User: The target is a Flavobacteriaceae protein containing an RNA polymerase sigma factor 70 region 4 type 2 domain.

Target sequence: MEKIQIDTLVVFVQEDSGNSMERLISQVKIEIENLPPKCKQSFILSKQEGLTNIEIAEHLNISTKTVEGHITKAFSILRKTLDPKINGVFLLLFGIDLKQKI

Starting nanobody, numbered sequentially: QVQLVESGGGLVQAGGSLRLSCAASGSLLSFNGIGWYRQAPGKERELVAAIHIPSGNTYYADSVKGRFTISRDNAKNTVYLQMNSLKPEDTAVYYCAAIGRRGWAVYWGQGTQVTVSS

Computed backbone of the complex, before any changes:
Amino acid sequence: MEKIQIDTLVVFVQEDSGNSMERLISQVKIEIENLPPKCKQSFILSKQEGLTNIEIAEHLNISTKTVEGHITKAFSILRKTLDPKINGVFLLLFGIDLKQKI
Amino acid sequence: QVQLVESGGGLVQAGGSLRLSCAASGSLLSFNGIGWYRQAPGKERELVAAIHIPSGNTYYADSVKGRFTISRDNAKNTVYLQMNSLKPEDTAVYYCAAIGRRGWAVYWGQGTQVTVSS
Repeated sequence: MEKIQIDTLVVFVQEDSGNSMERLISQVKIEIENLPPKCKQSFILSKQEGLTNIEIAEHLNISTKTVEGHITKAFSILRKTLDPKINGVFLLLFGIDLKQKI
Repeated sequence: QVQLVESGGGLVQAGGSLRLSCAASGSLLSFNGIGWYRQAPGKERELVAAIHIPSGNTYYADSVKGRFTISRDNAKNTVYLQMNSLKPEDTAVYYCAAIGRRGWAVYWGQGTQVTVSS
């Protein structure tokens, strides 16, 4: 499950990576794939596909409150598993300052 | 195919100011975020400042807080970096970078040189 991700990351972050944004984004993508399935579904639909919580709730046949809980849980997990230096990239991707959500 | 073109770099004395521009070939609204990296000779690129387009929230590296300001003009599809109180250690090539909303593709400009003389 996880070995393919590791090999891809190693190649991506080699010496040509003055591109720390691309490396951090790749780490975020990998950790999204490791999210618990229900949180992952809601998170991807919200943050990668751009659906509203109402649209996600209808798509997954769950309440909007449950969608909010999934997204909150996903960010909590990502904060714990990602390099603390990602705050700027996290703000760029999601508009959320990790420092404020503690 | 998004293109980003930086301009506004140059030579300036310490304490001076410059304004960098990053013109996008398409709408800024197609991005999650856009910002500025810099790379000094022999060093890794570092993120200097960024703006999250939907929210308008900004980010600054500690080394530039209070001196640099990022802003945007959606009508011109352009993002600016106002650099005040410049120091020799700000000398670098400055790159504009953006993350697309779908798929999170990363786009880079060609870079613009900023040189701060003591």

Model: All structures and binding outcomes here are computed predictions, with no laboratory measurement behind them.

User: The first round makes T58->M and Y59->F in the binder's CDR2 and W104->T in CDR3. On the target, T58 grazes L91, Y59 contacts G88 and L91, and W104 nestles among I25, V28, K29, I32, K47, Q48, L93 and F94. What happens to predicted affinity?

Model: It falls sharply, and no reliable pose emerges. Threonine probably cannot fill tryptophan's largely hydrophobic site, though the other substitutions may contribute.

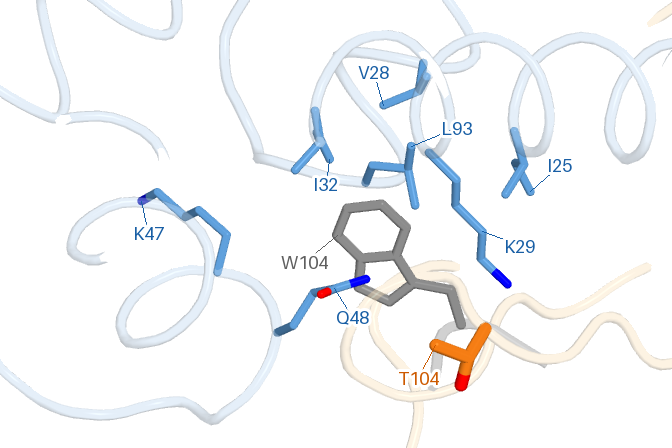
W104->T overlaid on the earlier pose near target I25, V28 and L93, with the old side chain gray, the new orange and target residues blue. Dashes in these pictures mark polar contacts in a single prediction; the discussion ignores those that don't recur across predictions.

User: Next come S55->A in CDR2 and I99->R in CDR3. S55 skims target G95, while I99 rests against target M21, I25, L92 and L93. Is this variant predicted to bind less well than the running best?

Model: Yes, far less well, and its placement is uncertain. A likely cause is arginine's charge landing in a nonpolar patch.

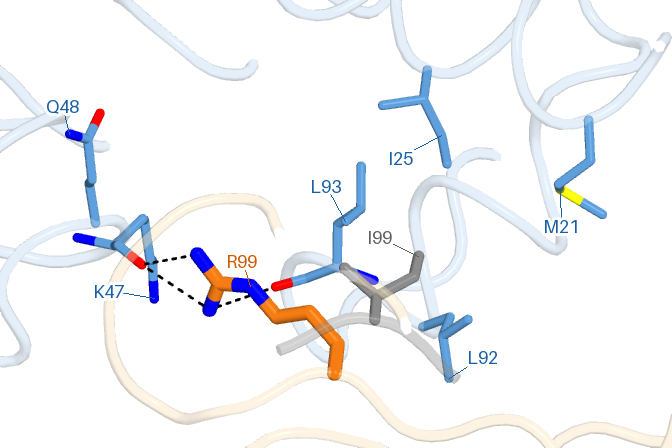
I99->R near target M21, I25, L92 and L93.

User: N32 in CDR1 contacts target L93, and N57 in CDR2 hydrogen-bonds to the backbone of target G95. Classify the effect of N32->L with N57->G on predicted binding.

Model: Decreased, with no dependable pose to inspect. Glycine cannot supply the side-chain hydrogen bond, which may explain part of the loss.

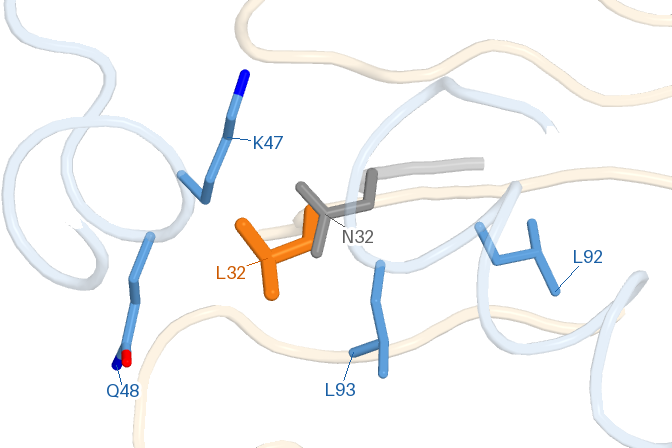
N32->L near target K47, Q48, L92 and L93.

User: I34 in CDR1 grazes target L92, and I99 sits in that nonpolar patch. What do I34->F and I99->V do to modelled affinity?

Model: They raise it, and both enter the running best. V99 keeps target M21, I25 and L92 but gives up L93, while F34 still only grazes L92. Valine may fit more comfortably, or phenylalanine may brace the binder's core; the contacts don't decide it.

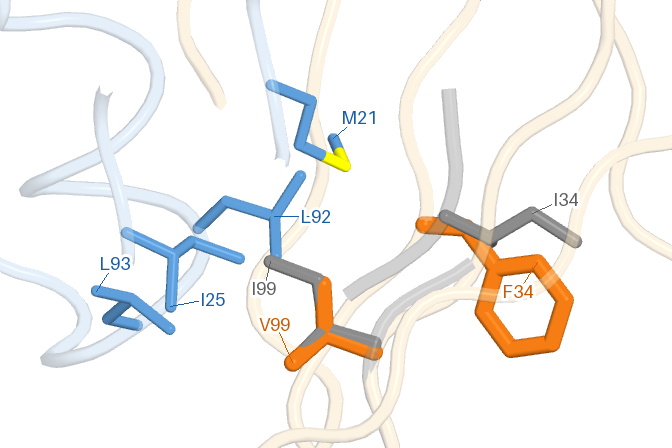
I99->V and I34->F near target M21, I25, L92 and L93.

User: Consider G33->R in CDR1 with V99->A and G103->D in CDR3. On the target, G33 brushes L92, V99 meets M21, I25 and L92, and G103's backbone hydrogen-bonds to K29. Is predicted binding weaker?

Model: Yes, much weaker. The binder shifts: R33 reaches target L92 and G95 and bonds to L93's backbone, A99 meets target L92 and L93, and D103 has no stable partner. Binder A50 and H52 lose contacts, and a new salt bridge from binder E44 to target K85 apparently cannot compensate.

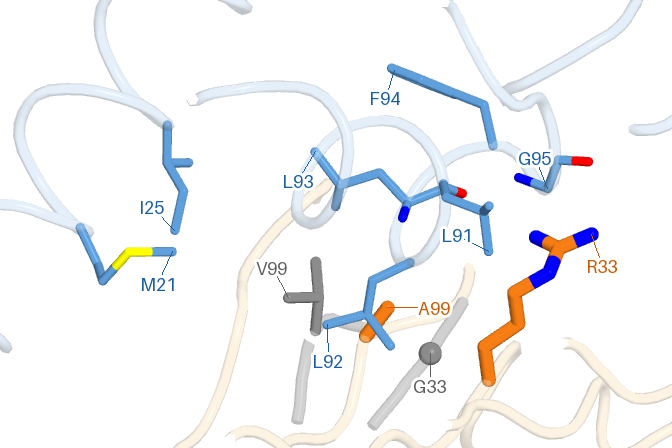
V99->A and G33->R near target M21, I25, L92, L93 and G95.

User: This round combines G35->A in CDR1 with V99->G and R101->L in CDR3. G35 lightly touches target L92, V99 covers the nonpolar patch, and R101 skims target Q48 and G50. Classify the predicted effect on binding.

Model: Greatly decreased. The binder cannot be placed reliably. Stripping the side chain from position 99 plausibly uncovers the patch and loosens CDR3, but that substitution is not isolated.

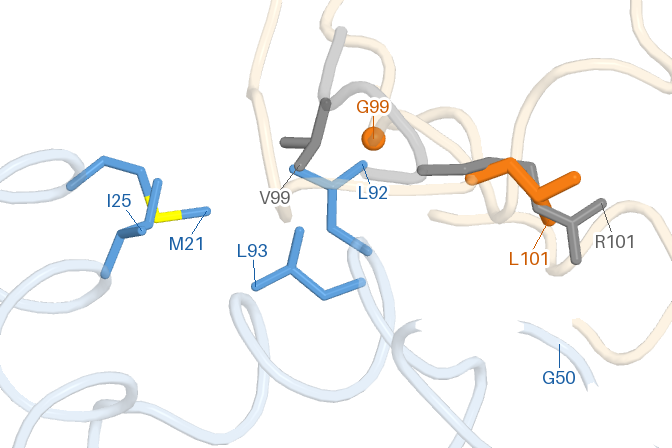
V99->G and R101->L near target M21, I25, G50 and L92.

User: What do S55->I, G100->A and G103->S do to computed affinity? S55 skims target G95, G100 in CDR3 has no lasting target contact, and G103 bonds through its backbone to target K29.

Model: They raise it, and all three join the running best. I55 only brushes target F94 and G95, S103 brushes target K29 and Q48, and A100 has no steady partner. However, binder H52 gains hydrogen bonds to the target backbone at L92 and G95, and binder R102's backbone bonds to target Q48. The benefit may be indirect, with fewer glycines steadying CDR3.

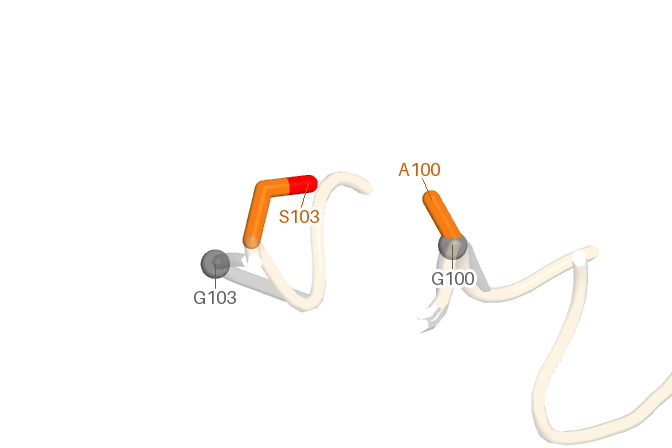
G103->S and G100->A, with the old binder overlaid on the new pose.

User: Now take F34->V, T58->D and R102->I. F34 grazes target L92, T58 grazes target L91, and R102 in CDR3 bonds to target Q48 and leans on E49. Is this variant expected to bind less well?

Model: Yes, far less well. V34 and D58 keep those faint contacts, but I102 merely brushes target Q48, and binder H52's bond and V99's contact to target L92 disappear. Removing a positive charge beside the target's acidic E49 may contribute.

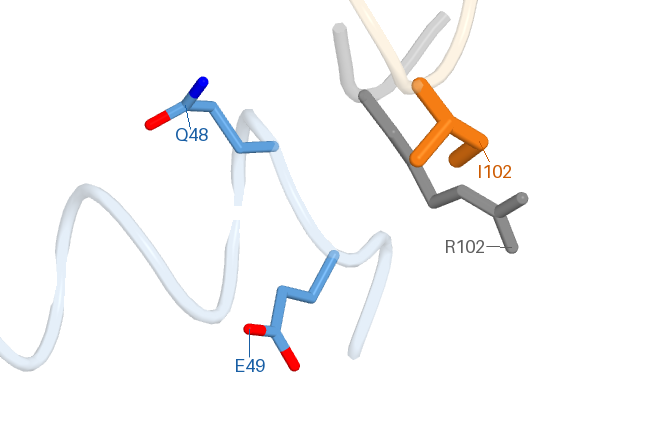
R102->I near target Q48 and E49.

User: H52 in CDR2 lies against target L91, F94 and G95 and makes those two bonds to the backbone, while F34 grazes target L92. Classify the effect of F34->G with H52->L on modelled binding.

Model: Sharply decreased, without a trustworthy pose. Leucine cannot reproduce histidine's hydrogen bonds, and glycine may hollow out the binder's core, so either could be responsible.

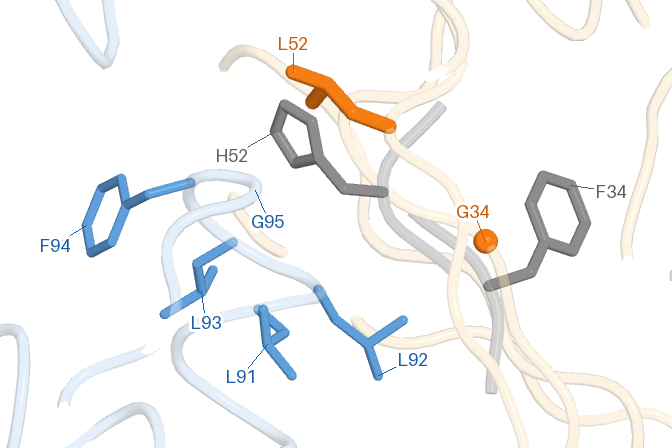
H52->L and F34->G near target L91 through G95.

User: What do L29->S, F34->V and V99->I do to predicted affinity? L29 in CDR1 has no regular target contact, F34 grazes target L92, and V99 meets target M21, I25 and L92.

Model: They reduce it. S29 and V34 make no new contacts, while I99 adds target L93. The backbone of target L92 now bonds to binder G33 instead of H52, possibly a poorer arrangement despite the extra packing.

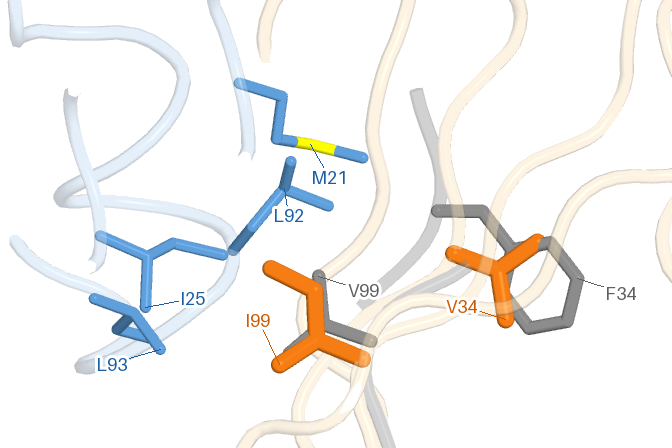
V99->I and F34->V near target M21, I25, L92 and L93.

User: N57 bonds to the backbone of target G95, and Y59 lies along target N87, G88 and L91. Do N57->W and Y59->R weaken computed binding?

Model: Yes, greatly, and the pose is unresolved. Bulky tryptophan may disrupt the hydrogen bond, while flexible, charged arginine may be a poor replacement for a flat ring against the helix.

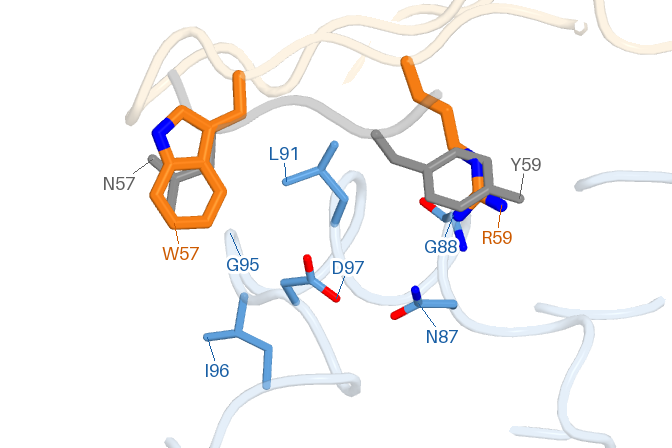
Y59->R and N57->W near target N87, G88, L91 and G95.

User: F34->I, V99->I and S103->G restore starting residues. On the target, F34 grazes L92, V99 covers the nonpolar patch, and S103 brushes K29 and Q48. Classify the predicted effect on binding.

Model: Greatly decreased. I34 grazes target L92, I99 adds target L93, and G103 skims target K29. The bonds from binder H52 to target L92 and binder R102 to target Q48 vanish, suggesting that the binder's I55 and A100 cannot sustain them alone.

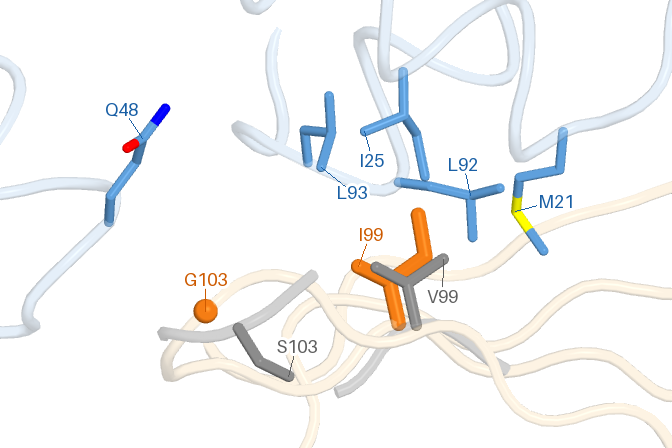
V99->I and S103->G near target M21, I25, Q48, L92 and L93.

User: I55 lightly touches target F94 and G95, as S103 does target K29 and Q48. What do I55->R and S103->N do to expected affinity?

Model: They reduce it steeply. R55 contacts target G95 and bonds to its backbone, while N103 has no stable partner. Binder H52 loses both hydrogen bonds and R102 loses its bond to target Q48. Arginine may be competing with histidine for the same stretch of backbone.

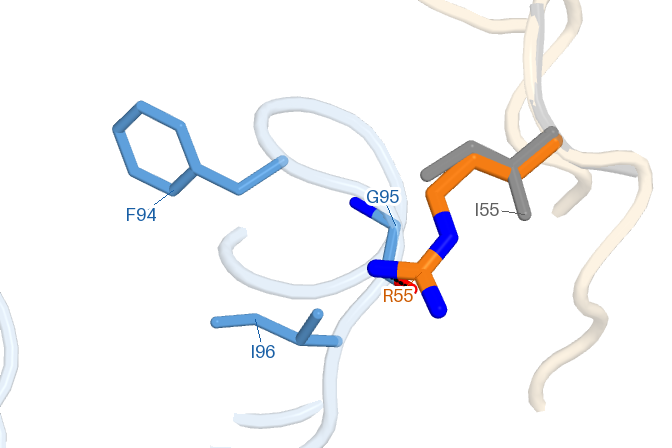
I55->R near target F94, G95 and I96.

User: A50 in CDR2 rests on target L92, and S103 brushes target K29 and Q48. Is the variant with A50->P and S103->I predicted to bind less well?

Model: Yes, less well. P50 reaches target G88, L91 and L92, and I103 skims target K29. The contacts don't explain the decline, though proline might strain the binder's strand.

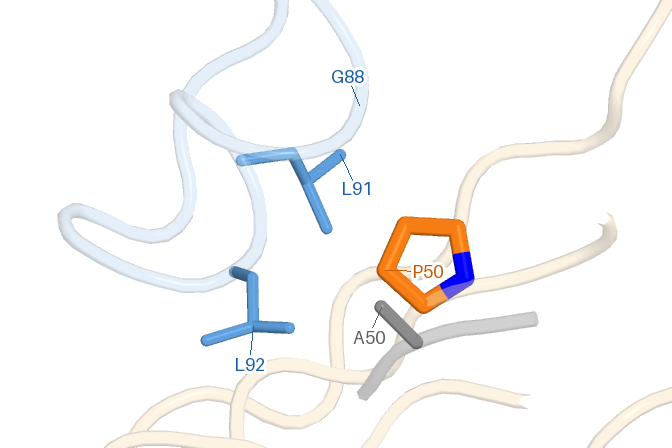
A50->P near target G88, L91 and L92.

User: I51 in CDR2 grazes target L92, and Y107 in CDR3 has no persistent target contact. Classify the effect of I51->P with Y107->I on computed binding.

Model: Strongly decreased. Neither new residue holds a target contact, and the binder moves, separating A50 from target L92 and costing H52 its hold on target L92 and F94. Proline may distort the backbone between these two binder residues.

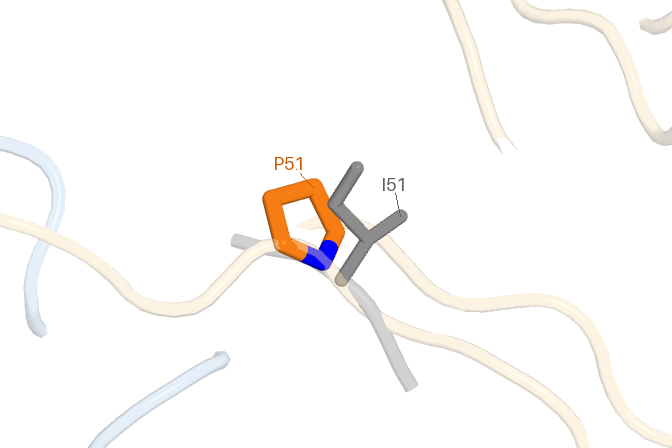
The binder substitution I51->P.

User: What do G33->N, Y59->F and S103->R do to predicted affinity? On the target, G33 brushes L92, Y59 lies along N87, G88 and L91, and S103 skims K29 and Q48.

Model: They reduce it greatly. N33 contacts target L92 and L93 and bonds to their backbone, F59 keeps only target L91, and R103's backbone bonds to target K29. Binder H52 loses both bonds, and V99 loses target M21. Like arginine earlier, asparagine at 33 may displace H52, though neither is tested alone.

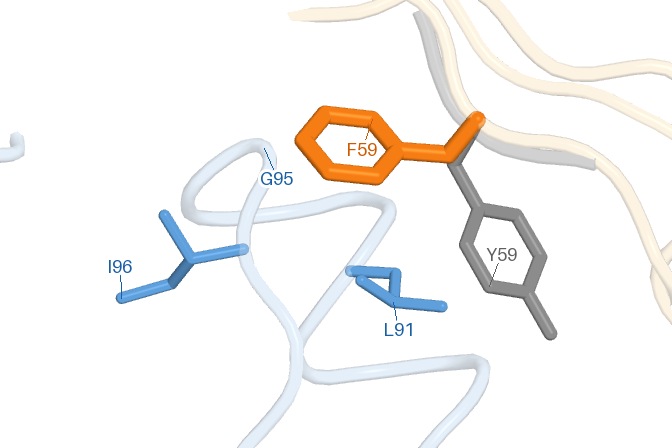
Y59->F near target L91, G95 and I96, with the old binder overlaid on the new pose.

User: Which design is best overall?

Model: The one from the seventh round, carrying I34->F, S55->I, I99->V, G100->A and G103->S. It is predicted to bind far better than the start, with moderate confidence in its interface.

Its sequence: QVQLVESGGGLVQAGGSLRLSCAASGSLLSFNGFGWYRQAPGKERELVAAIHIPIGNTYYADSVKGRFTISRDNAKNTVYLQMNSLKPEDTAVYYCAAVARRSWAVYWGQGTQVTVSS

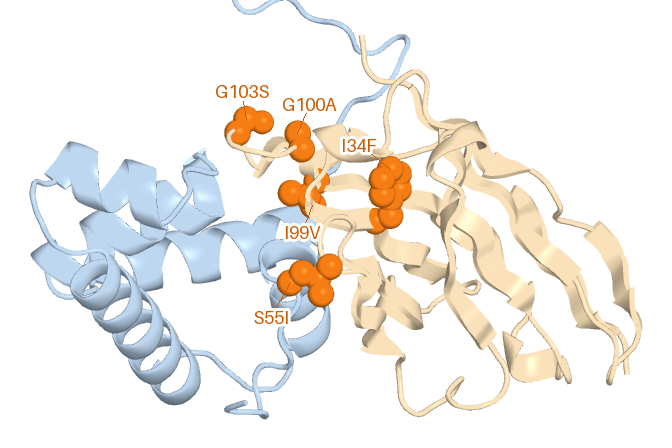
The final complex, with the target pale blue, the binder pale orange and side chains that differ from the start as orange spheres.

User: What does this target want from a binder?

Model: The predictions favor hydrophobic cover for its helices: a large aromatic at binder W104 against target I25, V28, I32, L93 and F94, and a compact branched V99 against target M21, I25 and L92. The binder's Y37, V106 and W108 also surround target M21, while its L47, small A50 and aromatic Y59 line the target helix from N87 to L92.

They also favor well-placed polar groups, with binder H52 and N57 bonding to the target backbone at G95, H52 also to L92, and binder R102 beside target Q48 and E49. The binder's F34, I55, A100 and S103 seem to give indirect support.

Because substitutions come in groups, individual roles remain inferences. Still, the predictions argue against shrinking binder W104, putting charged or tiny residues at 99, adding bulk at 33, or placing proline at 50 or 51. New contacts that come at the expense of H52's hydrogen bonds consistently accompany weaker predicted binding.